Fitting a minibinder to an Acidilobus TNase-like protein

How do you cover a greasy patch of protein when charged side chains crowd its edges? That is the problem posed by this site on a TNase-like domain-containing protein from Acidilobus, where helices display aromatic and aliphatic groups alongside glutamates, arginines and lysine. Our candidate is a 91-residue minibinder. All structures and binding effects here are computed predictions rather than laboratory measurements.

Target sequence: MKKDREDSPEPPRGVIEVEGLAMNGLLKSFSVEDCGKPKGYQRIVAETIDGRVIKTGCLEPDAARREVMVMNLYLRQWSKFIVRQDSGR

Starting binder: QKVALNVKTAKRLLKKINKMIKKEKPGTFPHRAGKFMKVIAKKFLKLSAEGPLSKEDVLEFQNVLKILIDLFAEKRPKEGKELMKELFKLN

Predicted structure:
């Protein structure tokens, strides 16, 4: 049962990092870019509040879509239900 | 007793989320989504215990968590349905 997986179980490099930065209020923005190959694969390009750019490894199309939705949640200015570390304090 | 019902529901929701996280390999999408659900649900529980939340606040919590549950359900449809059912017991 532990081997009954249908999708990639581990995220590409940088995905966990950009999620964590977004949750902690340390990302300014993100965008999505095509990887070129394999066809349809995309990566997250995130800009930190201090101006650094982080590019993740490539995500299959469904994983990329899910990641965009999650990142949008983290970056929305959710008031009381998303715990954010106040950066620089 | 609206406060007590919301606290009870939040505790049940957290219990279910924790149980599901334990079944997932760290780093995978279901595990990461479950962990984020846990963060949000714990905050809701804390706020609910401090005093009554407005209908708008409850709806906001439901809407945010619904998005995560729907994404989680793409990978774990049974567990997602159970979470959704519990989430919408809030009033």
């Amino acid at each position: 049962m532990k081997k009954d997986r249908e999708d990639s179980p581990e995220p590409p490099r940088g995905v966990i990092e950009v999620e964590g930065l977004a949750m902690n209020g340390l990302l300014k923005s993100f965008s999505v870019e095509d990887c070129g190959k394999p066809k349809g694969y995309q990566r997250i390009v995130a800009e930190t509040i201090d101006g650094r750019v982080i590019k993740t490894g490539c995500l299959e199309p469904d994983a990329a879509r899910r990641e965009v939705m999650v990142m949008n949640l983290y970056l929305r200015q959710w008031s009381k239900f998303i715990v954010r570390q106040d950066s620089g304090r | 007793q609206k406060v007590a019902l919301n606290v009870k529901t939040a505790k049940r929701l957290l219990k279910k989320i924790n149980k599901m996280i334990k079944k997932e390999k760290p780093g995978t999408f279901p595990h990461r989504a479950g962990k984020f659900m846990k963060v949000i649900a714990k905050k809701f529980l804390k706020l609910s215990a401090e005093g009554p939340l407005s209908k708008e606040d409850v709806l906001e919590f439901q809407n945010v968590l619904k998005i995560l549950i729907d994404l989680f359900a793409e990978k774990r449809p049974k567990e997602g349905k159970e979470l959704m059912k519990e989430l919408f017991k809030l009033n």

The binder meets the target mainly through its second and third helices. Every replacement is in the binder, and each variant is compared with the baseline, the best design so far.

True or false: K43->Q with K75->D changes predicted binding very little? True, and the baseline stays. In helix 3, aspartate turns a likely repulsion from target R66 into a salt bridge and hydrogen bonds to target S8. In helix 2, glutamine gives up lysine's contacts with target F81 and V83, and the binder shifts. The two effects may cancel.

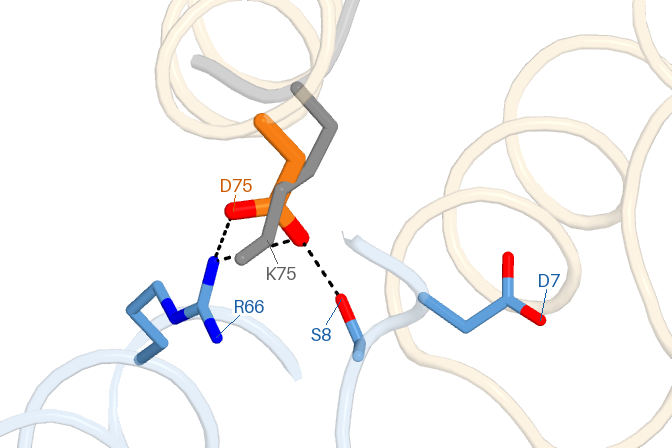
K75->D near target D7, S8 and R66, with the old side chain gray, the new one orange and target residues blue. Only one of the repeated predictions is pictured each time, with dashes for its possible hydrogen bonds; some don't hold up in repeat predictions, and the text doesn't count them.

Would adopting F29->L and R32->I improve predicted binding? No, it is a large setback. In the baseline's helix 2, F29 rests against target R66 and V70, while R32 lies along target P11, I16 and E19 and forms salt bridges with E19 and E67. The variant cannot be placed reliably. Losing the ring, the charge or both could be responsible.

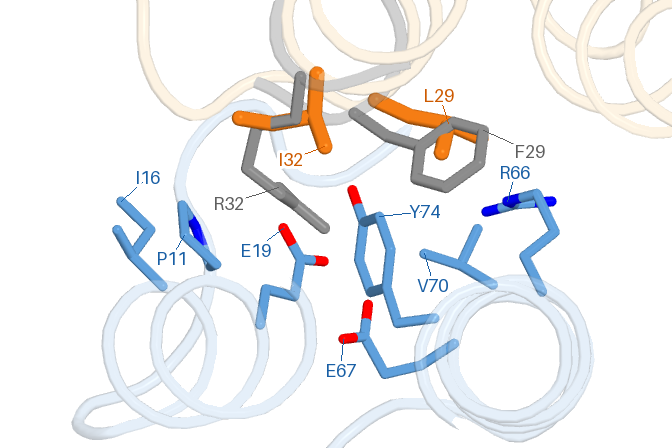
F29->L and R32->I overlaid on the baseline pose, near target E19, R66, E67 and V70.

Is F36->E a gain, a loss or neutral for modelled binding? A large loss, with no dependable docked arrangement. This helix 2 phenylalanine sits against target M23, Y74 and I82. A carboxylate is probably costly to bury there, especially with target E19 nearby.

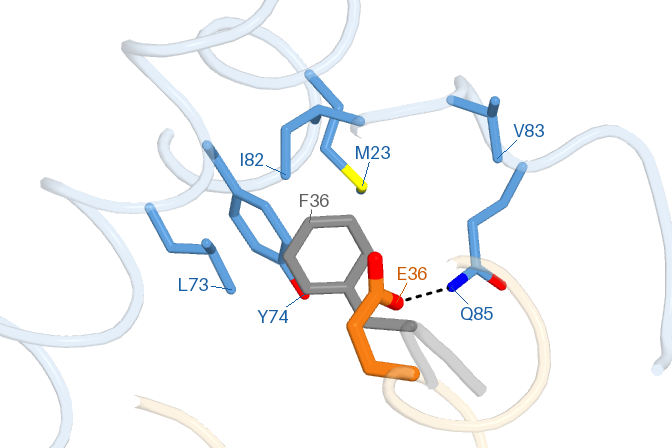
F36->E beside target M23, Y74 and I82.

Does L68->F with L71->I help or hurt predicted binding? It hurts badly. On helix 3, phenylalanine keeps leucine's contact with target L73, but isoleucine lets go of target R66 and M69, and the binder moves. A bulkier ring or a branch nearer the backbone may spoil the fit, though the pair cannot tell us which.

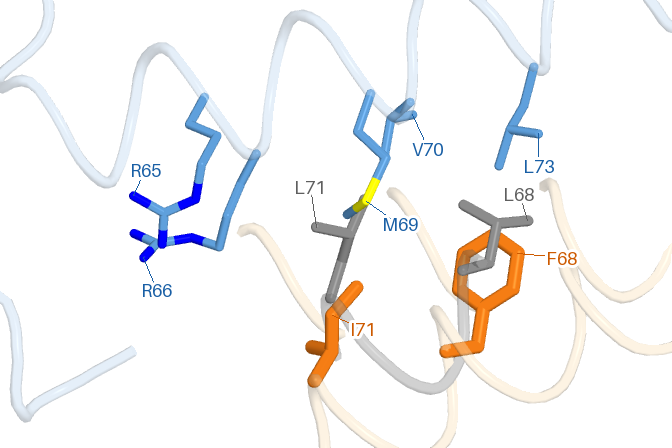
L68->F and L71->I facing target R66, M69 and L73.

True or false: E74->M leaves expected binding about the same? False; it deteriorates. The helix 3 glutamate forms salt bridges with target R65 and R66, whereas methionine only grazes R66. The bridge from binder K25 to target E10 also disappears. The arginine pair appears to favor a negative partner.

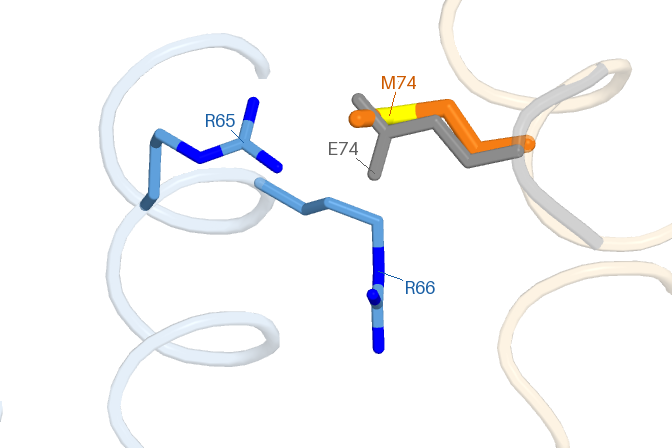
E74->M next to target R65 and R66.

Would swapping in R32->Y and K43->W give a better predicted binder? No, a far worse one, with no trustworthy placement. Tyrosine cannot reproduce arginine's salt bridges to target E19 and E67, and tryptophan brings rigid bulk where lysine lies against target F81 and V83. Either could contribute.

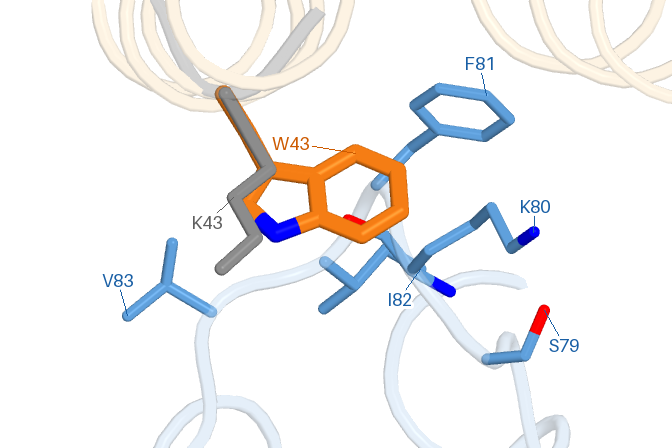
K43->W overlaid on the baseline pose, near target F81, I82 and V83.

Gain, loss or neutral: what is predicted for R32->I with F36->V? A loss. Isoleucine touches target E19 but makes neither salt bridge, and valine keeps only target Y74 of phenylalanine's three partners. Binder V39, I40 and V64 pick up contacts with target Q85, F81 and I82, respectively, which may soften the damage.

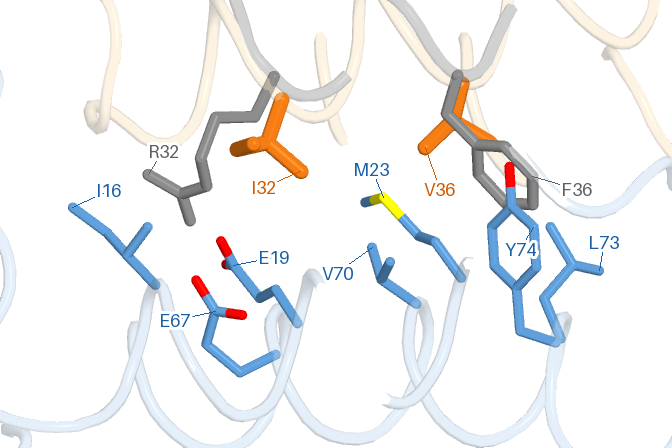
R32->I and F36->V among target E19, M23, E67 and Y74.

Do R32->K and F36->M help or hurt modelled binding? They hurt severely, leaving no reliable complex. Lysine retains the charge but lacks arginine's reach toward the target glutamates, and methionine stays nonpolar but offers target Y74 no ring. The contacts do not explain why this conservative pair fares worse than the previous one.

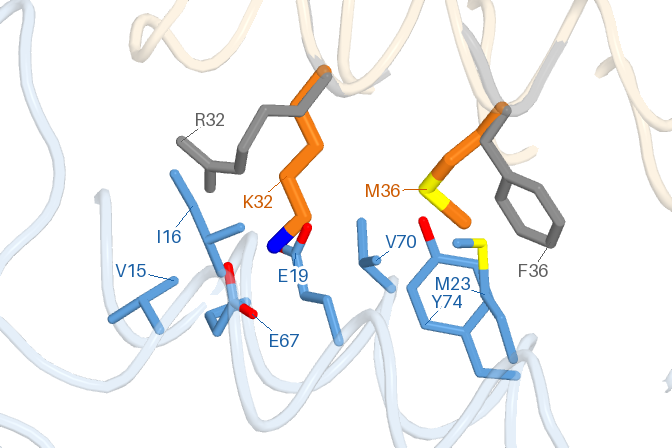
R32->K and F36->M overlaid on the baseline pose, near target E19, M23, E67 and Y74.

True or false: K25->L with F36->H makes little difference to predicted binding? False; it improves, and both replacements enter the baseline. Histidine leaves target M23 and I82, hydrogen bonds to target E19 and Y74, and nestles against both and V70. In a binder loop, leucine trades lysine's salt bridge with target E10 for a glancing touch on P9.

The binder also resettles, bringing its V39 onto target M23 and its I40 and K43 onto target W78, while helix 2 releases target F81. A compact polar ring plausibly suits this boundary between charged and oily surface, but neither replacement is tested alone.

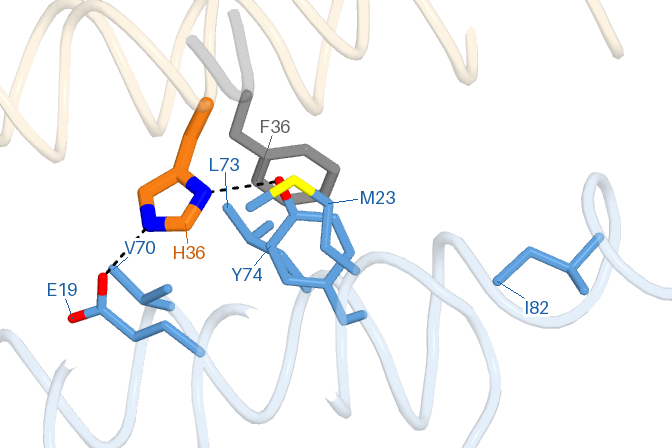
F36->H among target E19, M23, V70 and Y74.

Would adding V64->M improve predicted binding? Yes, and this variant becomes the baseline. Valine on helix 3 reaches only target L73, while methionine spans L73, Q77, W78 and F81. Its longer, flexible chain probably fills space that valine leaves empty. Nearby, binder E60 gains a hydrogen bond to target Q77 and binder K43 regains target F81, although binder D57 loses its salt bridge to target K80.

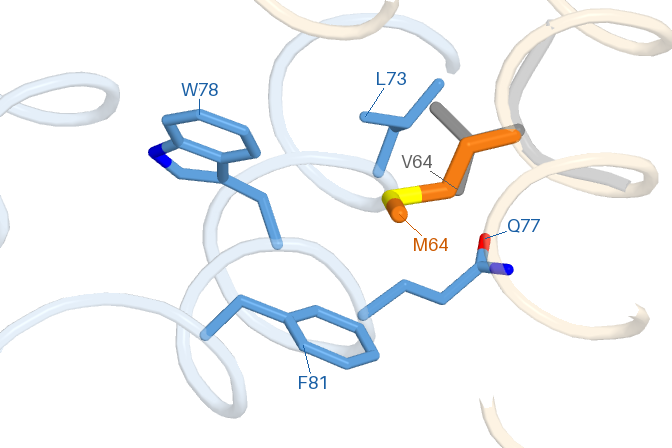
V64->M with target L73, Q77, W78 and F81.

Does E79->Q count as a predicted gain, a loss or neutral? Neutral, so it is not kept. Neither side chain at this helix 4 position holds a lasting contact with the target, so the charge probably matters little.

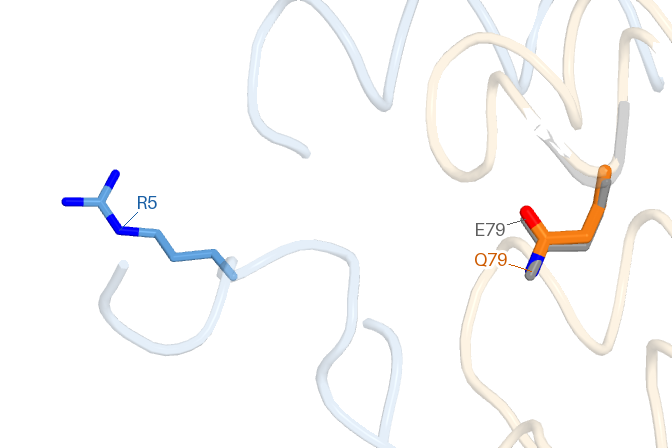
E79->Q shown with target R5.

Does G27->L help or hurt expected binding? Neither, and glycine stays. This loop residue goes from brushing target P11 to lying against target E10 and I16. The added contact brings no clear benefit, perhaps because it sits at the interface's edge.

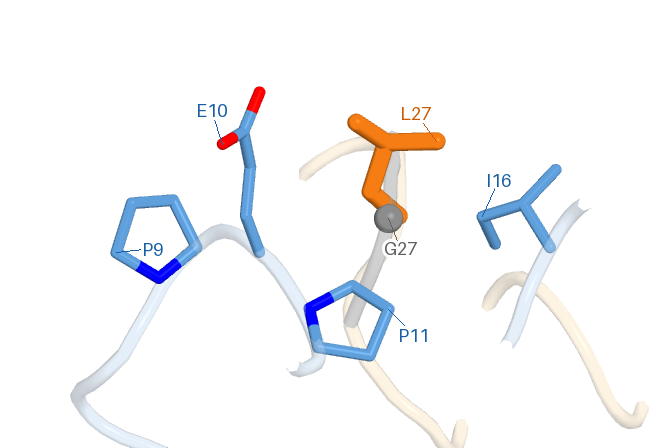
G27->L near target E10, P11 and I16.

True or false: H36->Y with E60->H hardly alters computed binding? False; it weakens. Tyrosine keeps the hydrogen bond to target E19 and reaches M23, but loses the bond to Y74 and the contact with V70. On helix 3, histidine retains target F81 while giving up glutamate's hydrogen bond to target Q77 and salt bridge with K80. Lost polar pairing at either position could explain the decline.

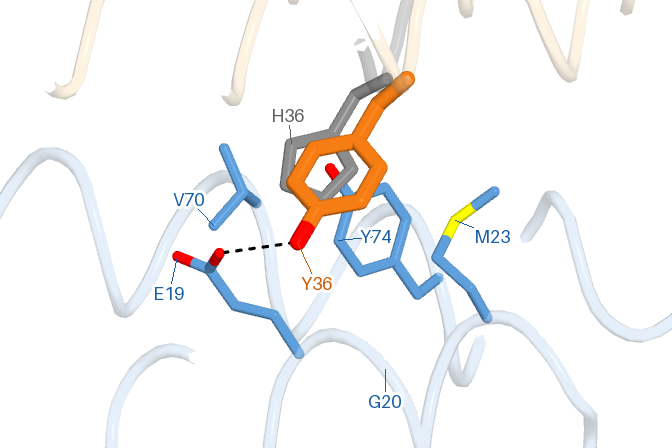
H36->Y beside target E19, M23, V70 and Y74.

Would switching to L47->K improve modelled binding? No, it is a setback. Leucine on helix 2 only skims target F81, whereas lysine lies against it and hydrogen bonds to the backbone of target K80. But the binder shifts, and its H36 loses target E19 and V70. The local gain seems to cost a more useful arrangement elsewhere.

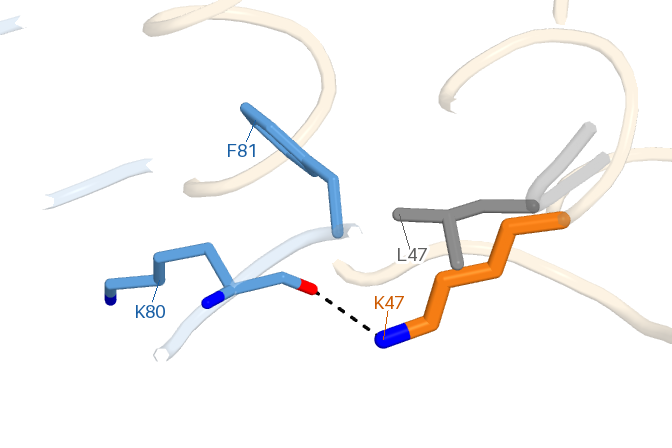
L47->K near target K80 and F81, with the old binder overlaid on the new pose.

Is R76->W a gain, a loss or neutral in the predictions? Neutral, and the baseline stands. Neither residue in this binder loop engages the target steadily. Binder L25 and T28 settle against target P9, and binder K75 no longer crowds target R66, without a clear net effect.

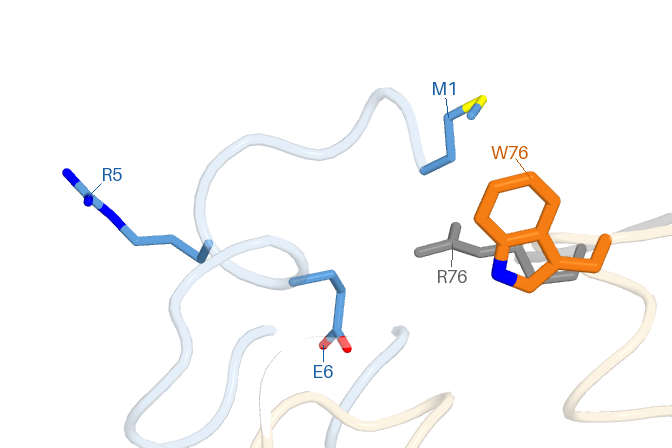
R76->W shown with target M1, R5 and E6.

Does R32->V help or hurt predicted binding? It hurts. Short, uncharged valine loses the salt bridges to target E19 and E67 and finds no steady partner. Binder V39 also leaves target M23, and binder E74 loses its bridge to target R66. As a lone replacement, this is the cleanest evidence that the arginine matters.

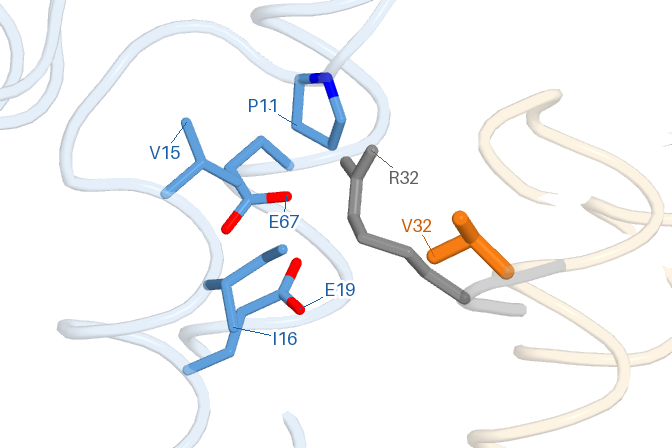
R32->V facing target I16, E19 and E67.

True or false: I67->L has little effect on modelled binding? True, so isoleucine remains. Leucine on helix 3 keeps target L73 and adds M69, while binder N63 loses its hydrogen bond to target Q77. Either isomer seems adequate for this nonpolar surface.

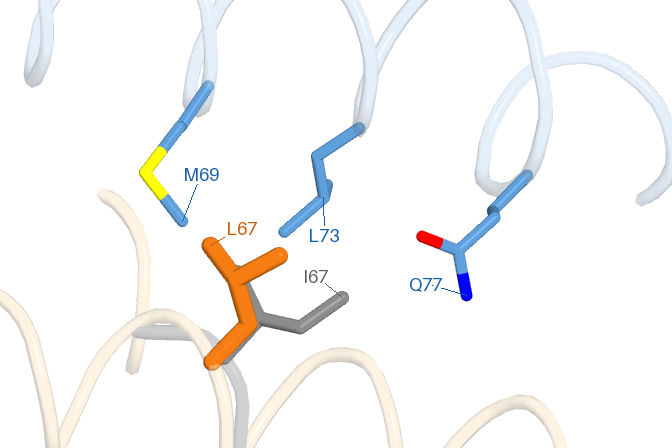
I67->L alongside target M69, L73 and Q77.

Would taking on A4->Q improve expected binding? No, it is a sideways move and is left out. Neither residue at this loop position makes a sustained target contact. Binder K43 slips off target F81, apparently at little cost.

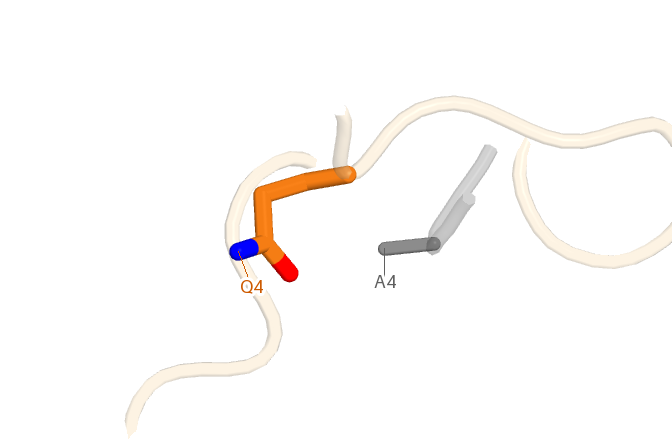
A4->Q, with no target residue close enough to draw.

Gain, loss or neutral: where does F29->M with E60->P leave predicted binding? At a large loss. Methionine preserves the contacts with target R66 and V70. Proline still touches target Q77 but loses glutamate's hydrogen bond there, along with target K80 and F81. The binder shifts, pulling its H36 off target E19 and V70. Proline may distort helix 3, although its effect cannot be separated from methionine's.

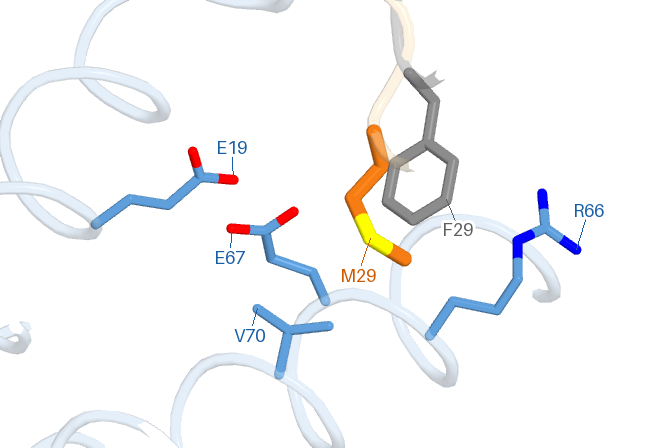
F29->M near target E19, R66, E67 and V70.

The best design overall carries K25->L, F36->H and V64->M. It has a confidently modelled interface and is predicted to bind far better than the start.

Final sequence: QKVALNVKTAKRLLKKINKMIKKELPGTFPHRAGKHMKVIAKKFLKLSAEGPLSKEDVLEFQNMLKILIDLFAEKRPKEGKELMKELFKLN

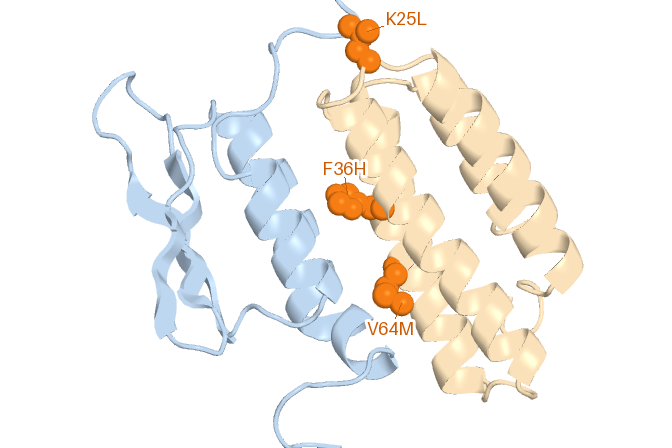
The final complex, with the target pale blue, the binder pale orange and side chains that differ from the start as orange spheres.

The predictions favor a binder with a nonpolar center and matched charges around it. In the center, they prefer a long, flexible methionine at binder position 64, reaching target L73, Q77, W78 and F81. Binder F29, L68 and L71 cover the neighboring surface, though they are only changed in paired replacements, and position 67 accepts isoleucine or leucine. At binder position 36, the best design uses a small ring that hydrogen bonds to both target E19 and Y74.

Around that center, the predictions favor arginine at binder position 32 for target E19 and E67, glutamate at 74 for target R65 and R66, and, less certainly, glutamate at 60 for target Q77 and K80. They argue against removing those charges, putting an acid at binder position 36 or lysine at 47, and probably against proline within helix 3. Extra contacts at the edge offer little predicted benefit, and can be harmful when they pull the binder out of position.